# An antibody Fv against a tRNA-binding protein from Alphaproteobacteria

Target, the tRNA-binding protein: MPDFFDIELRVGEIVKAETFAEAKKPAYKLWINFGAALGIKTSSAQITSLYTTQMLIGKLVIAVTNLEPKQVGPFISEVLLLGVDGKNDGDIILIAPDDKADIGNRVH

Starting Fv, with heavy chain (HC) and light chain (LC) each numbered sequentially: VH: EVQLVQSGAEVKKPGESLKISCKGSGYSFADYRIGWVRQMPGKGLEWMGIIEVYFSRTRYSPSFQGQVTISADKSISTAYLQWSSLKASDTAMYYCARLNAEIAGFDFWGQGTLVTVSS VL: DIQMTQSPSSLSASVGDRVTITCRASQSINSFLNWYQQKPGKAPKLLIYAASSLQSGVPSRFSGSGSGTDFTLTISSLQPEDFATYYCQQSYSTPYTFGQGTKVEVK

Co-folded model of the target and the binder:
């Protein structure tokens, strides 16, 4: 119970996405808006099999927002996007809220 | 070469319907978002809304929510802006533009479609 | 919605002048700020993205600066083809609002 309450999940909106050429595994660098209080957070995400960078901008996502930042090569990853496995090995399908969700809202 | 080509100018009467188009070429159309911008005569640019073409998911500026419909047909690389009942205040130039996620900016624009609504 | 306010609304300048246009956001937009140029009867053209990055094919006399809420577009030496209207736009969150525009006119 205490550990669950320590995890913070929030709605974010992807505002920028780039290929992560320096990563050992195929990945994207993401900039995600979590609203006025949290602002922009970064993430390294291995979601290249089903998404292009252009498909990602403006997409709503659910992310863990209260983890320690992690160095991934030359890039700092501050949040962890939630996803589920897809049909093929390496496919990741992003978890997202319904269309009406406001950015920054907490999952409860 | 990336191009966005819009349908031609329209002259309409209040109450009529209209659907204008924006056809993309030279890139993977379905992968990009297409935005629509209004410019009333002598005025500045107003953001109307955007469509995620691949999933046909739209997001509107509050000022335009319920006033227009944005749609796309990815099989013919075309986005649309549509009114069910035009008003004289809809007289404006309308632009479509492509969002580039790697720069977070609108890097290619259509030539514009002039819509004139008068009695 | 994030409001974008440009200043001045218009200015008169001569070829060779240094021109400065400012844009202020109603809240922090980090560096998600674009500048566009629009000539009469033409579509807008992207000049600057990410507050300070020059778009491909844009002359180096154009530059952008700022972050947070205050941004500036500078034309170091105005050319005849630079008489136009300039718009800032935030790309931080939808709706991607524009400033009111700044018209640069011949003196």
């Amino acid at each position: 119970m205490p550990d669950f309450f320590d995890i913070e999940l929030r709605v974010g909106e992807i505002v920028k996405a780039e290929t992560f050429a320096e990563a050992k595994k195929p990945a994207y660098k993401l900039w995600i808006n979590f609203g006025a209080a949290l602002g922009i957070k970064t993430s390294s995400a291995q979601i290249t099999s089903l998404y292009t960078t252009q498909m990602l901008i403006g997409k709503l996502v659910i992310a863990v927002t209260n983890l320690e930042p992690k160095q991934v090569g030359p890039f700092i990853s501050e949040v962890l996007l939630l996803g589920v496995d897809g049909k093929n090995d390496g496919d990741i399908i992003l978890i997202a809220p319904d269309d009406k969700a406001d950015i920054g809202n907490r999952v409860h | 070469e990336v191009q966005l080509v819009q349908s031609g100018a329209e002259v309409k009467k209040p109450g009529e319907s209209l659907k204008i188009s924006c056809k993309g070429s030279g890139y993977s159309f379905a992968d990009y978002r297409i935005g629509w911008v209004r410019q009333m005569p002598g005025k500045g640019l107003e953001w109307m809304g955007i469509i995620e073409v691949y999933f046909s998911r739209t997001r509107y500026s509050p000022s335009f929510q319920g006033q227009v419909t944005i749609s796309a047909d990815k099989s013919i690389s075309t986005a649309y802006l549509q009114w069910s009942s035009l008003k004289a205040s809809d007289t404006a130039m309308y632009y479509c533009a492509r969002l580039n996620a790697e720069i977070a900016g609108f890097d290619f624009w259509g030539q514009g479609t002039l819509v004139t609504v008068s009695s | 919605d994030i409001q974008m306010t440009q200043s001045p609304s218009s200015l008169s300048a001569s070829v060779g002048d240094r021109v400065t246009i400012t844009c202020r956001a109603s809240q922090s937009i980090n560096s998600f700020l674009n500048w566009y140029q629009q000539k009469p009867g033409k579509a807008p053209k992207l000049l600057i993205y990410a507050a300070s990055s020059l778009q491909s094919g844009v002359p180096s006399r154009f530059s952008g600066s700022g972050s947070g809420t205050d941004f500036t577009l500078t034309i170091s030496s105005l050319q005849p083809e630079d008489f136009a209207t300039y718009y800032c736009q935030q790309s931080y969150s939808t709706p991607y609002t524009f400033g009111q525009g700044t018209k640069v006119e011949v003196k």

All structures and outcomes here are computed predictions, and none has been tested by experiment.

## CDR-H3 and CDR-H1

Round 1 makes the change HC A101→L in CDR-H3. The starting design cannot be placed reliably on the target, so what the alanine touches is unknown. The variant underperforms the start in silico and is dropped. Its placement is also uncertain, leaving no contacts to explain why the larger side chain does worse.

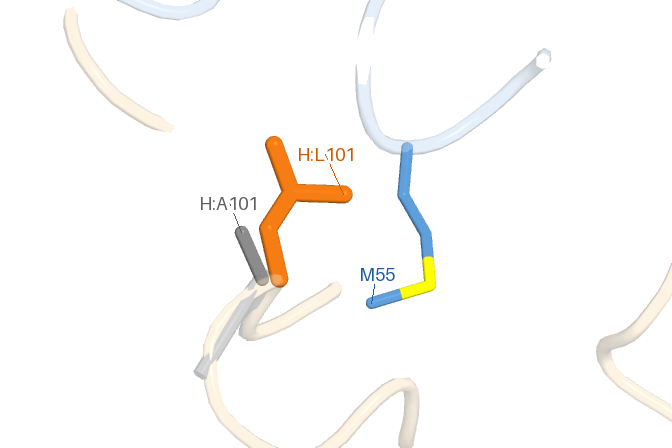
HC A101→L near target M55, with the old binder laid onto the new pose, the old side chain in gray, the new one in orange and the target in blue. In every panel, a dashed line is a polar contact in that particular model; a bond that most other predictions lack is treated as absent in the text.

Round 2 shortens another hydrophobic side chain in the same loop with HC L99→V, again with no dependable picture of the old contacts. This change also underperforms, and the starting design remains the baseline. No trustworthy binding mode emerges, so the cause stays open.

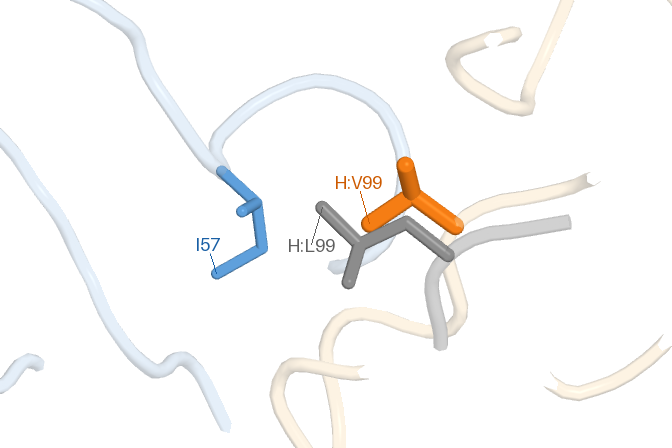
HC L99→V, shown with target I57.

Round 3 tries HC R33→N in CDR-H1, replacing a long, positively charged side chain whose partners are likewise unknown. The variant outperforms the start by a wide margin and becomes the baseline. The Fv now has a defined position, in which HC N33 hydrogen bonds to the backbone of target I57. A short amide probably lets the loop approach this stretch of main chain where arginine would be too bulky.

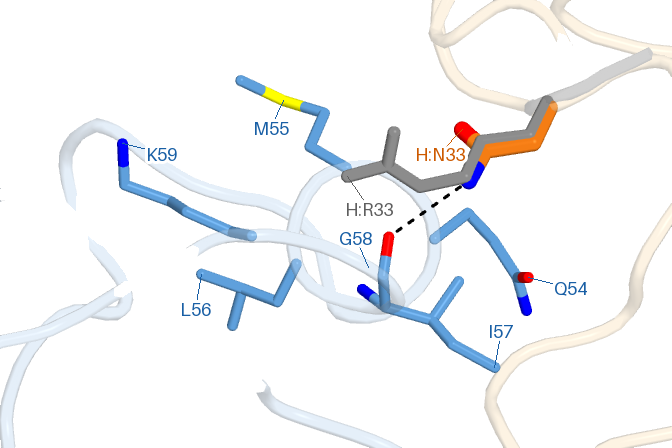
HC R33→N beside the target segment from Q54 to K59.

Round 4 tests HC D31→I, also in CDR-H1. The aspartate rests against target T52 and M55, and its backbone hydrogen bonds to that of M55. In silico, isoleucine underperforms, so aspartate stays. The new residue keeps those contacts and adds target Q54, so lost contact is not the explanation. This loop position may simply suit a small polar residue better than a branched hydrophobic one.

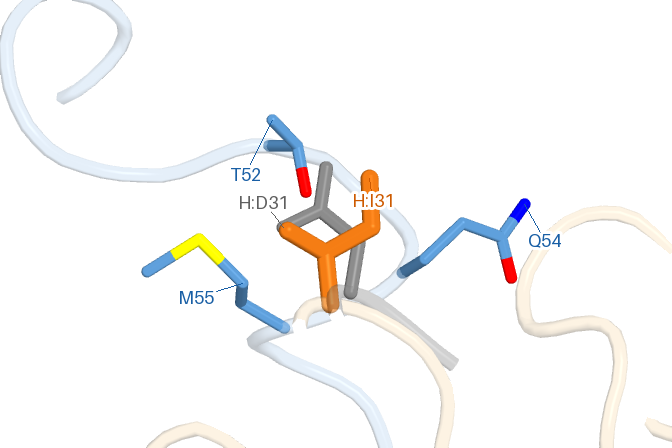
HC D31→I with target T52, Q54 and M55.

## CDR-L3 and CDR-H2

Round 5 introduces LC Y96→K in CDR-L3, where the tyrosine only grazes target E13. The change outperforms the baseline and is carried forward. LC K96 forms a salt bridge with target E13, and nearby LC T94 gains a hydrogen bond to the same glutamate. The likely benefit is that an acidic group on the target now faces a flexible, positively charged partner.

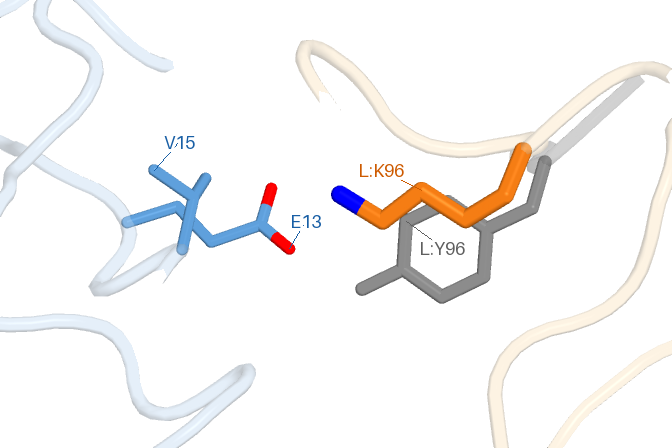
LC Y96→K with target E13 and V15.

Round 6 removes a hydroxyl from CDR-H2 with HC Y54→F. The tyrosine lies against target M55. The variant performs on a par with the baseline and is not adopted. Phenylalanine keeps the methionine contact, suggesting that the ring is what matters here. Elsewhere, LC Y92 gains contact with target N33, while HC D31 loses its packing against target M55.

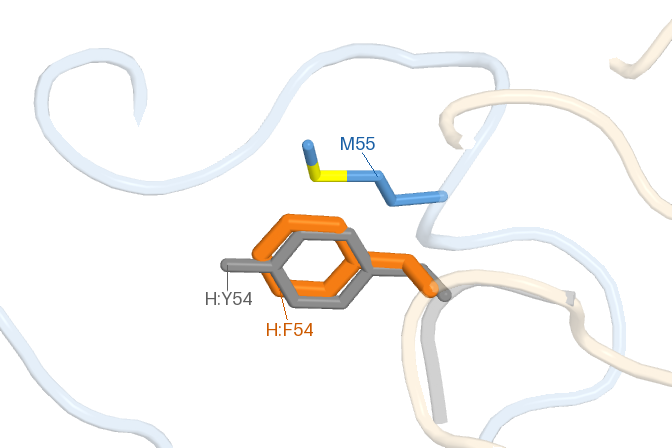
HC Y54→F next to target M55.

Round 7 makes HC E52→N in CDR-H2, where the glutamate sits against target G58. Asparagine outperforms it in silico and joins HC N33 and LC K96 in the baseline. HC N52 hydrogen bonds to the backbone of target M55 and I57, plausibly because an amide can donate to main-chain carbonyls and a carboxylate cannot.

The surroundings rearrange too. HC R57 gains a salt bridge with target E13 and HC R59 settles against target G58, while LC T94 and LC K96 lose their bonds to E13. Some of the gain may come from this shift toward the heavy chain.

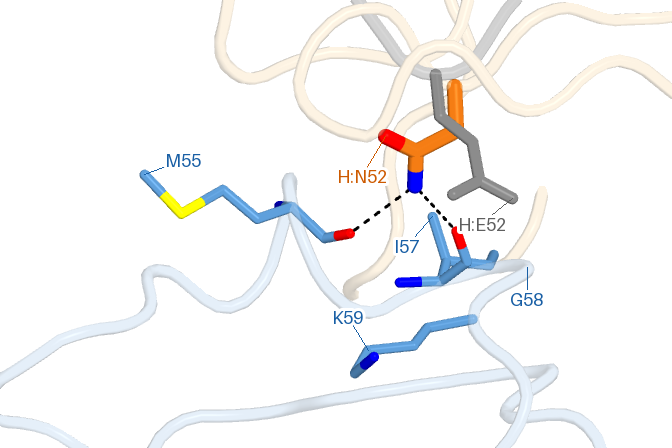
HC E52→N among target M55, I57, G58 and K59.

Round 8 tries LC K96→W. In the current baseline, the lysine has only a glancing contact with target V15. Tryptophan underperforms, and lysine is retained. The indole just brushes target I57, and both HC D31 and HC F55 lose their packing against target M55. Lysine has now done better than both tyrosine and tryptophan, so its slim shape or its charge may help even without a direct salt bridge.

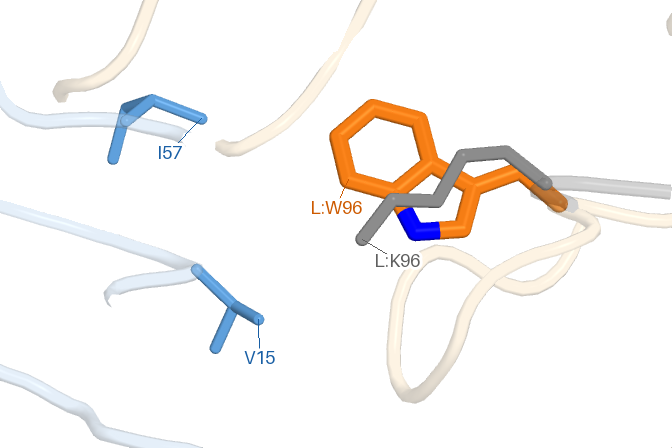
LC K96→W with target V15 and I57.

## The light-chain loops and CDR-H3

Round 9 places a positive charge elsewhere in CDR-L3 with LC S91→R. The serine is at the limit of contact with target V15. The result underperforms the baseline and is discarded. Arginine reaches V15 no better and finds no salt bridge. The contacts do not account for the drop, though fitting a large, unpaired charge into the loop could be costly.

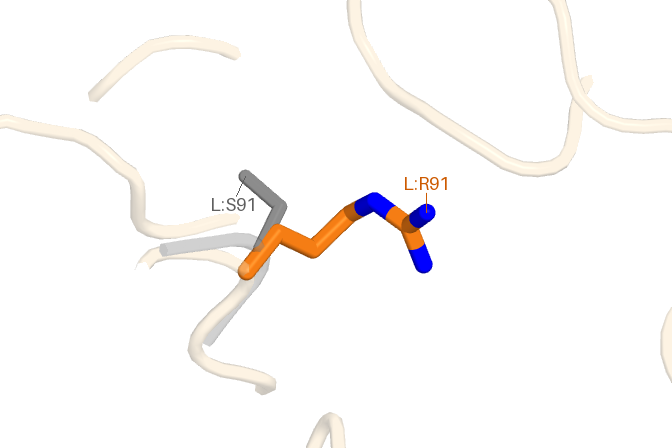
LC S91→R, with no target residue close enough to be drawn.

Round 10 moves to CDR-L1 with LC N30→D, at a residue that only skims target I40. Predicted performance is essentially unchanged, and the baseline keeps asparagine. Aspartate makes the same marginal contact, which suggests that this position is too peripheral for the added charge to matter.

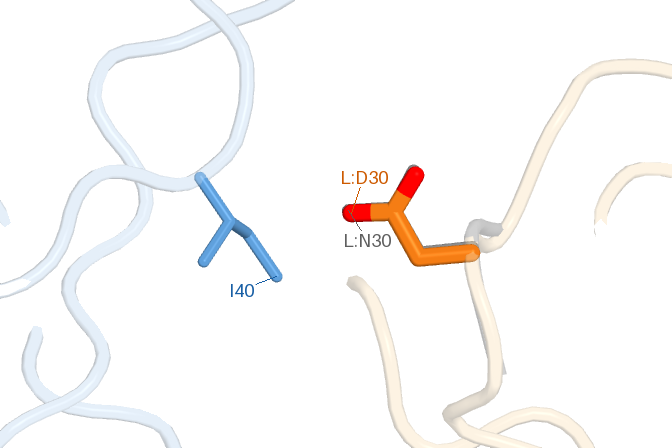
LC N30→D near target I40.

Round 11 enlarges a CDR-H3 residue with HC A104→L. The alanine lightly touches target V15, K16 and I57. Leucine underperforms in silico and is left behind. It makes firmer contact with target K16, and HC N33 comes to rest against target I57. However, HC D31 and HC F55 no longer pack against target M55, and HC R59 loses a salt bridge with target E13. The extra bulk seems to improve the local fit while displacing the other heavy-chain loops.

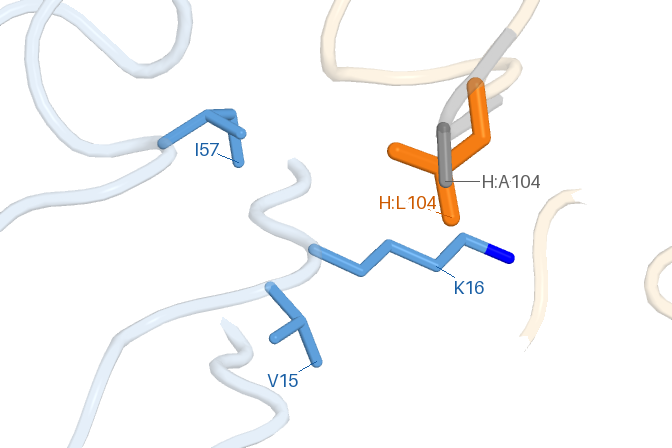
HC A104→L with target V15, K16 and I57.

Round 12 tests HC N100→S in CDR-H3, shortening a residue that hydrogen bonds to target Q54. The variant comes out level with the baseline, which stays as it is. Serine scarcely reaches target Q54 and I57, but HC E102 picks up a hydrogen bond to Q54, and HC A101 takes over from HC E102 in packing against target T53. The neighbors appear to compensate for the missing amide.

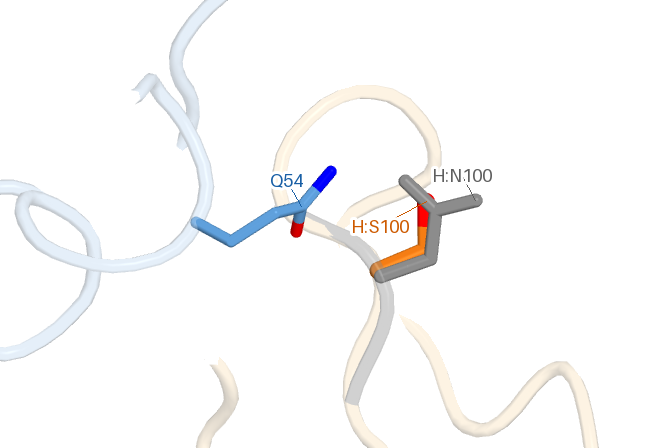
HC N100→S beside target Q54.

Round 13 returns to the CDR-L1 asparagine that skims target I40, this time with LC N30→Y. The change neither outperforms nor underperforms, and it is not kept. The ring lies against target G39 and I40, and LC Y92 adds packing against target N33. With asparagine, aspartate and tyrosine all faring alike, extra contact at this edge seems to be worth little.

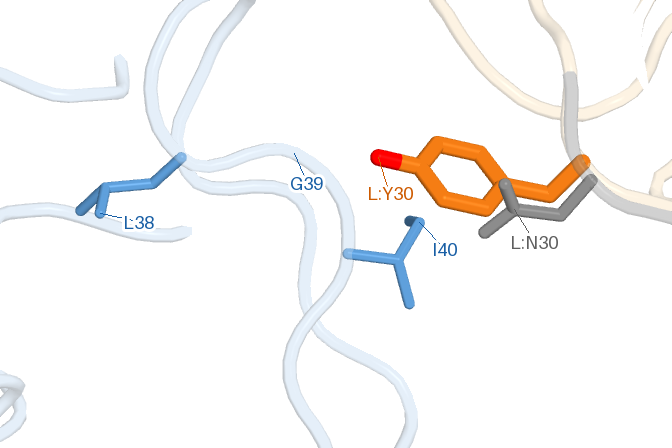
LC N30→Y with target L38, G39 and I40.

Round 14 makes LC Y92→I in CDR-L3. The tyrosine leans on target I40 and hydrogen bonds to its backbone, while its own backbone bonds to target N33. The two designs perform about equally in silico, and tyrosine stays. Isoleucine loses the hydrogen bond to I40 but preserves the other interactions, so main-chain bonding and a hydrophobic surface may be enough here.

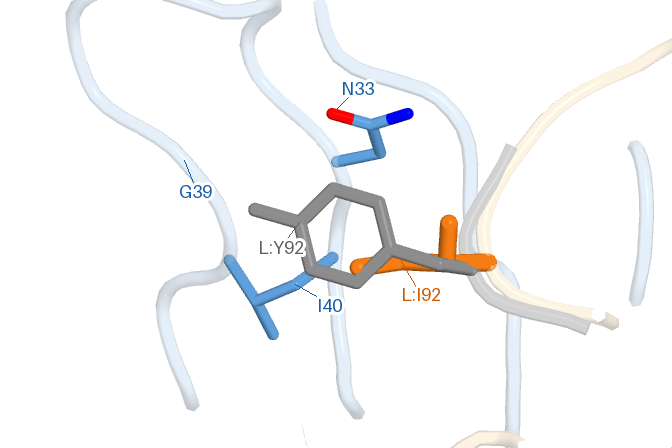
LC Y92→I with target N33, G39 and I40.

## CDR-H1 and CDR-H2 along the target helix

Round 15 tries HC Y32→L in CDR-H1, where the ring rests on Q54 in a short helix of the target. The variant roughly matches the baseline and is not taken forward. Leucine has no lasting contact with the target, HC D31 loses its backbone bond to target M55, and HC F55 loses its packing there. In exchange, HC Y27 meets target Q54, HC D31 hydrogen bonds to target T52, and HC N33 bonds to the Q54 backbone. These gains and losses probably cancel.

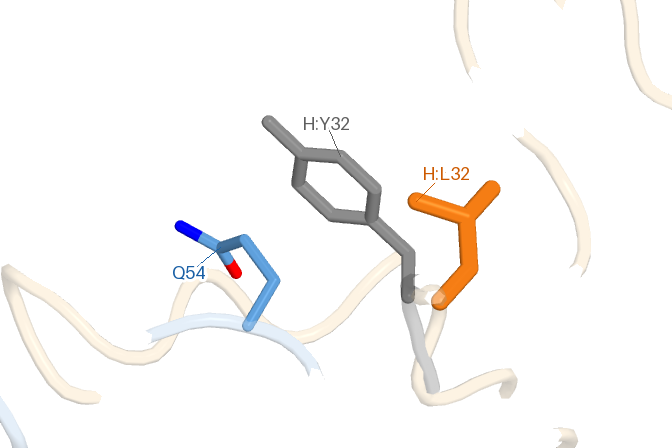
HC Y32→L next to target Q54.

Round 16 tests HC N52→D in CDR-H2, replacing the amide that hydrogen bonds to the backbone of target M55 and I57. Aspartate underperforms in silico, so asparagine remains. Only faint contact with those residues survives. HC R57 also loses its salt bridge with target E13, although LC T94 regains a hydrogen bond to it. Aspartate is nearly the same size as asparagine, and glutamate also does worse here, which points to the neutral hydrogen-bond donor as the useful feature.

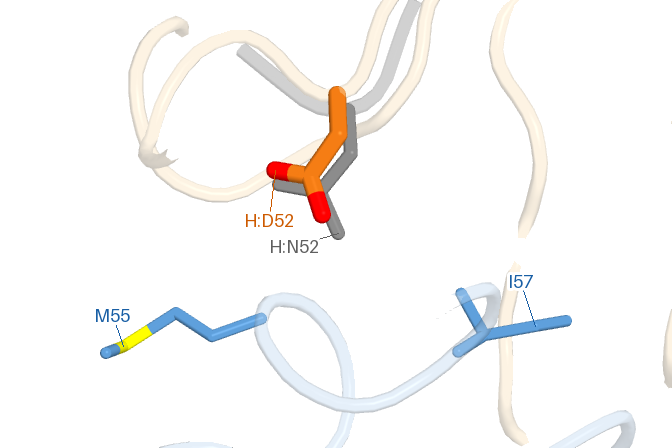
HC N52→D with target M55 and I57.

Round 17 repeats HC Y54→F, now with asparagine at HC 52. The tyrosine still lies against target M55. Once more there is no appreciable difference, and the baseline is unchanged. Phenylalanine holds the same contact, so the hydroxyl appears dispensable in both backgrounds.

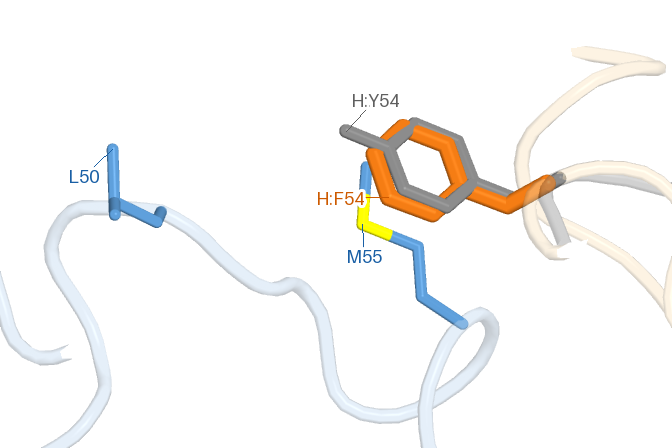
HC Y54→F with target L50 and M55.

## The whole interface

The best design is the baseline set in round 7, carrying HC R33→N / HC E52→N / LC Y96→K. It far outperforms the start in silico, and its interface is predicted with confidence.

Final Fv: VH: EVQLVQSGAEVKKPGESLKISCKGSGYSFADYNIGWVRQMPGKGLEWMGIINVYFSRTRYSPSFQGQVTISADKSISTAYLQWSSLKASDTAMYYCARLNAEIAGFDFWGQGTLVTVSS VL: DIQMTQSPSSLSASVGDRVTITCRASQSINSFLNWYQQKPGKAPKLLIYAASSLQSGVPSRFSGSGSGTDFTLTISSLQPEDFATYYCQQSYSTPKTFGQGTKVEVK

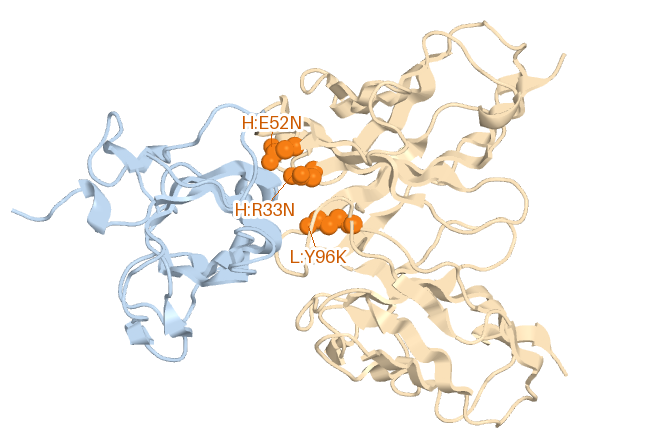
The final complex, with the target in pale blue, the binder in pale orange and the side chains that differ from the start as orange spheres.

Above all, the predictions favor short, neutral amides facing the target backbone at M55 and I57. Asparagine serves at both HC 33 and HC 52, whereas arginine at the former and either acid at the latter do worse. At LC 96, lysine is preferred to a large aromatic, even though the final salt bridges to the target's acidic residues come from CDR-H2: HC R57 pairs with E13 and D99, and HC R59 with E13.

Around these bonds, HC D31, Y54 and F55 cover target M55, and HC L99 and A101 meet target I57. HC N100 and E102 hydrogen bond to target Q54 and T53 respectively, while LC F32 lies against target V15, K16, W31 and I40. The roles of HC F55, R57, R59 and E102 and of LC F32 rest on modelled contacts alone, since no round changes them.

The predictions tolerate either tyrosine or phenylalanine at HC 54, as well as the alternatives tried at HC 32, HC 100, LC 30 and LC 92. They favor keeping aspartate over isoleucine at HC 31 and small residues at HC 104 and LC 91. Alanine at HC 101 and leucine at HC 99 are also preferred, though those comparisons involve uncertain placements. What they disfavor is charge against the target's backbone, and added bulk that disturbs the packing around target M55 or the salt bridges to target E13.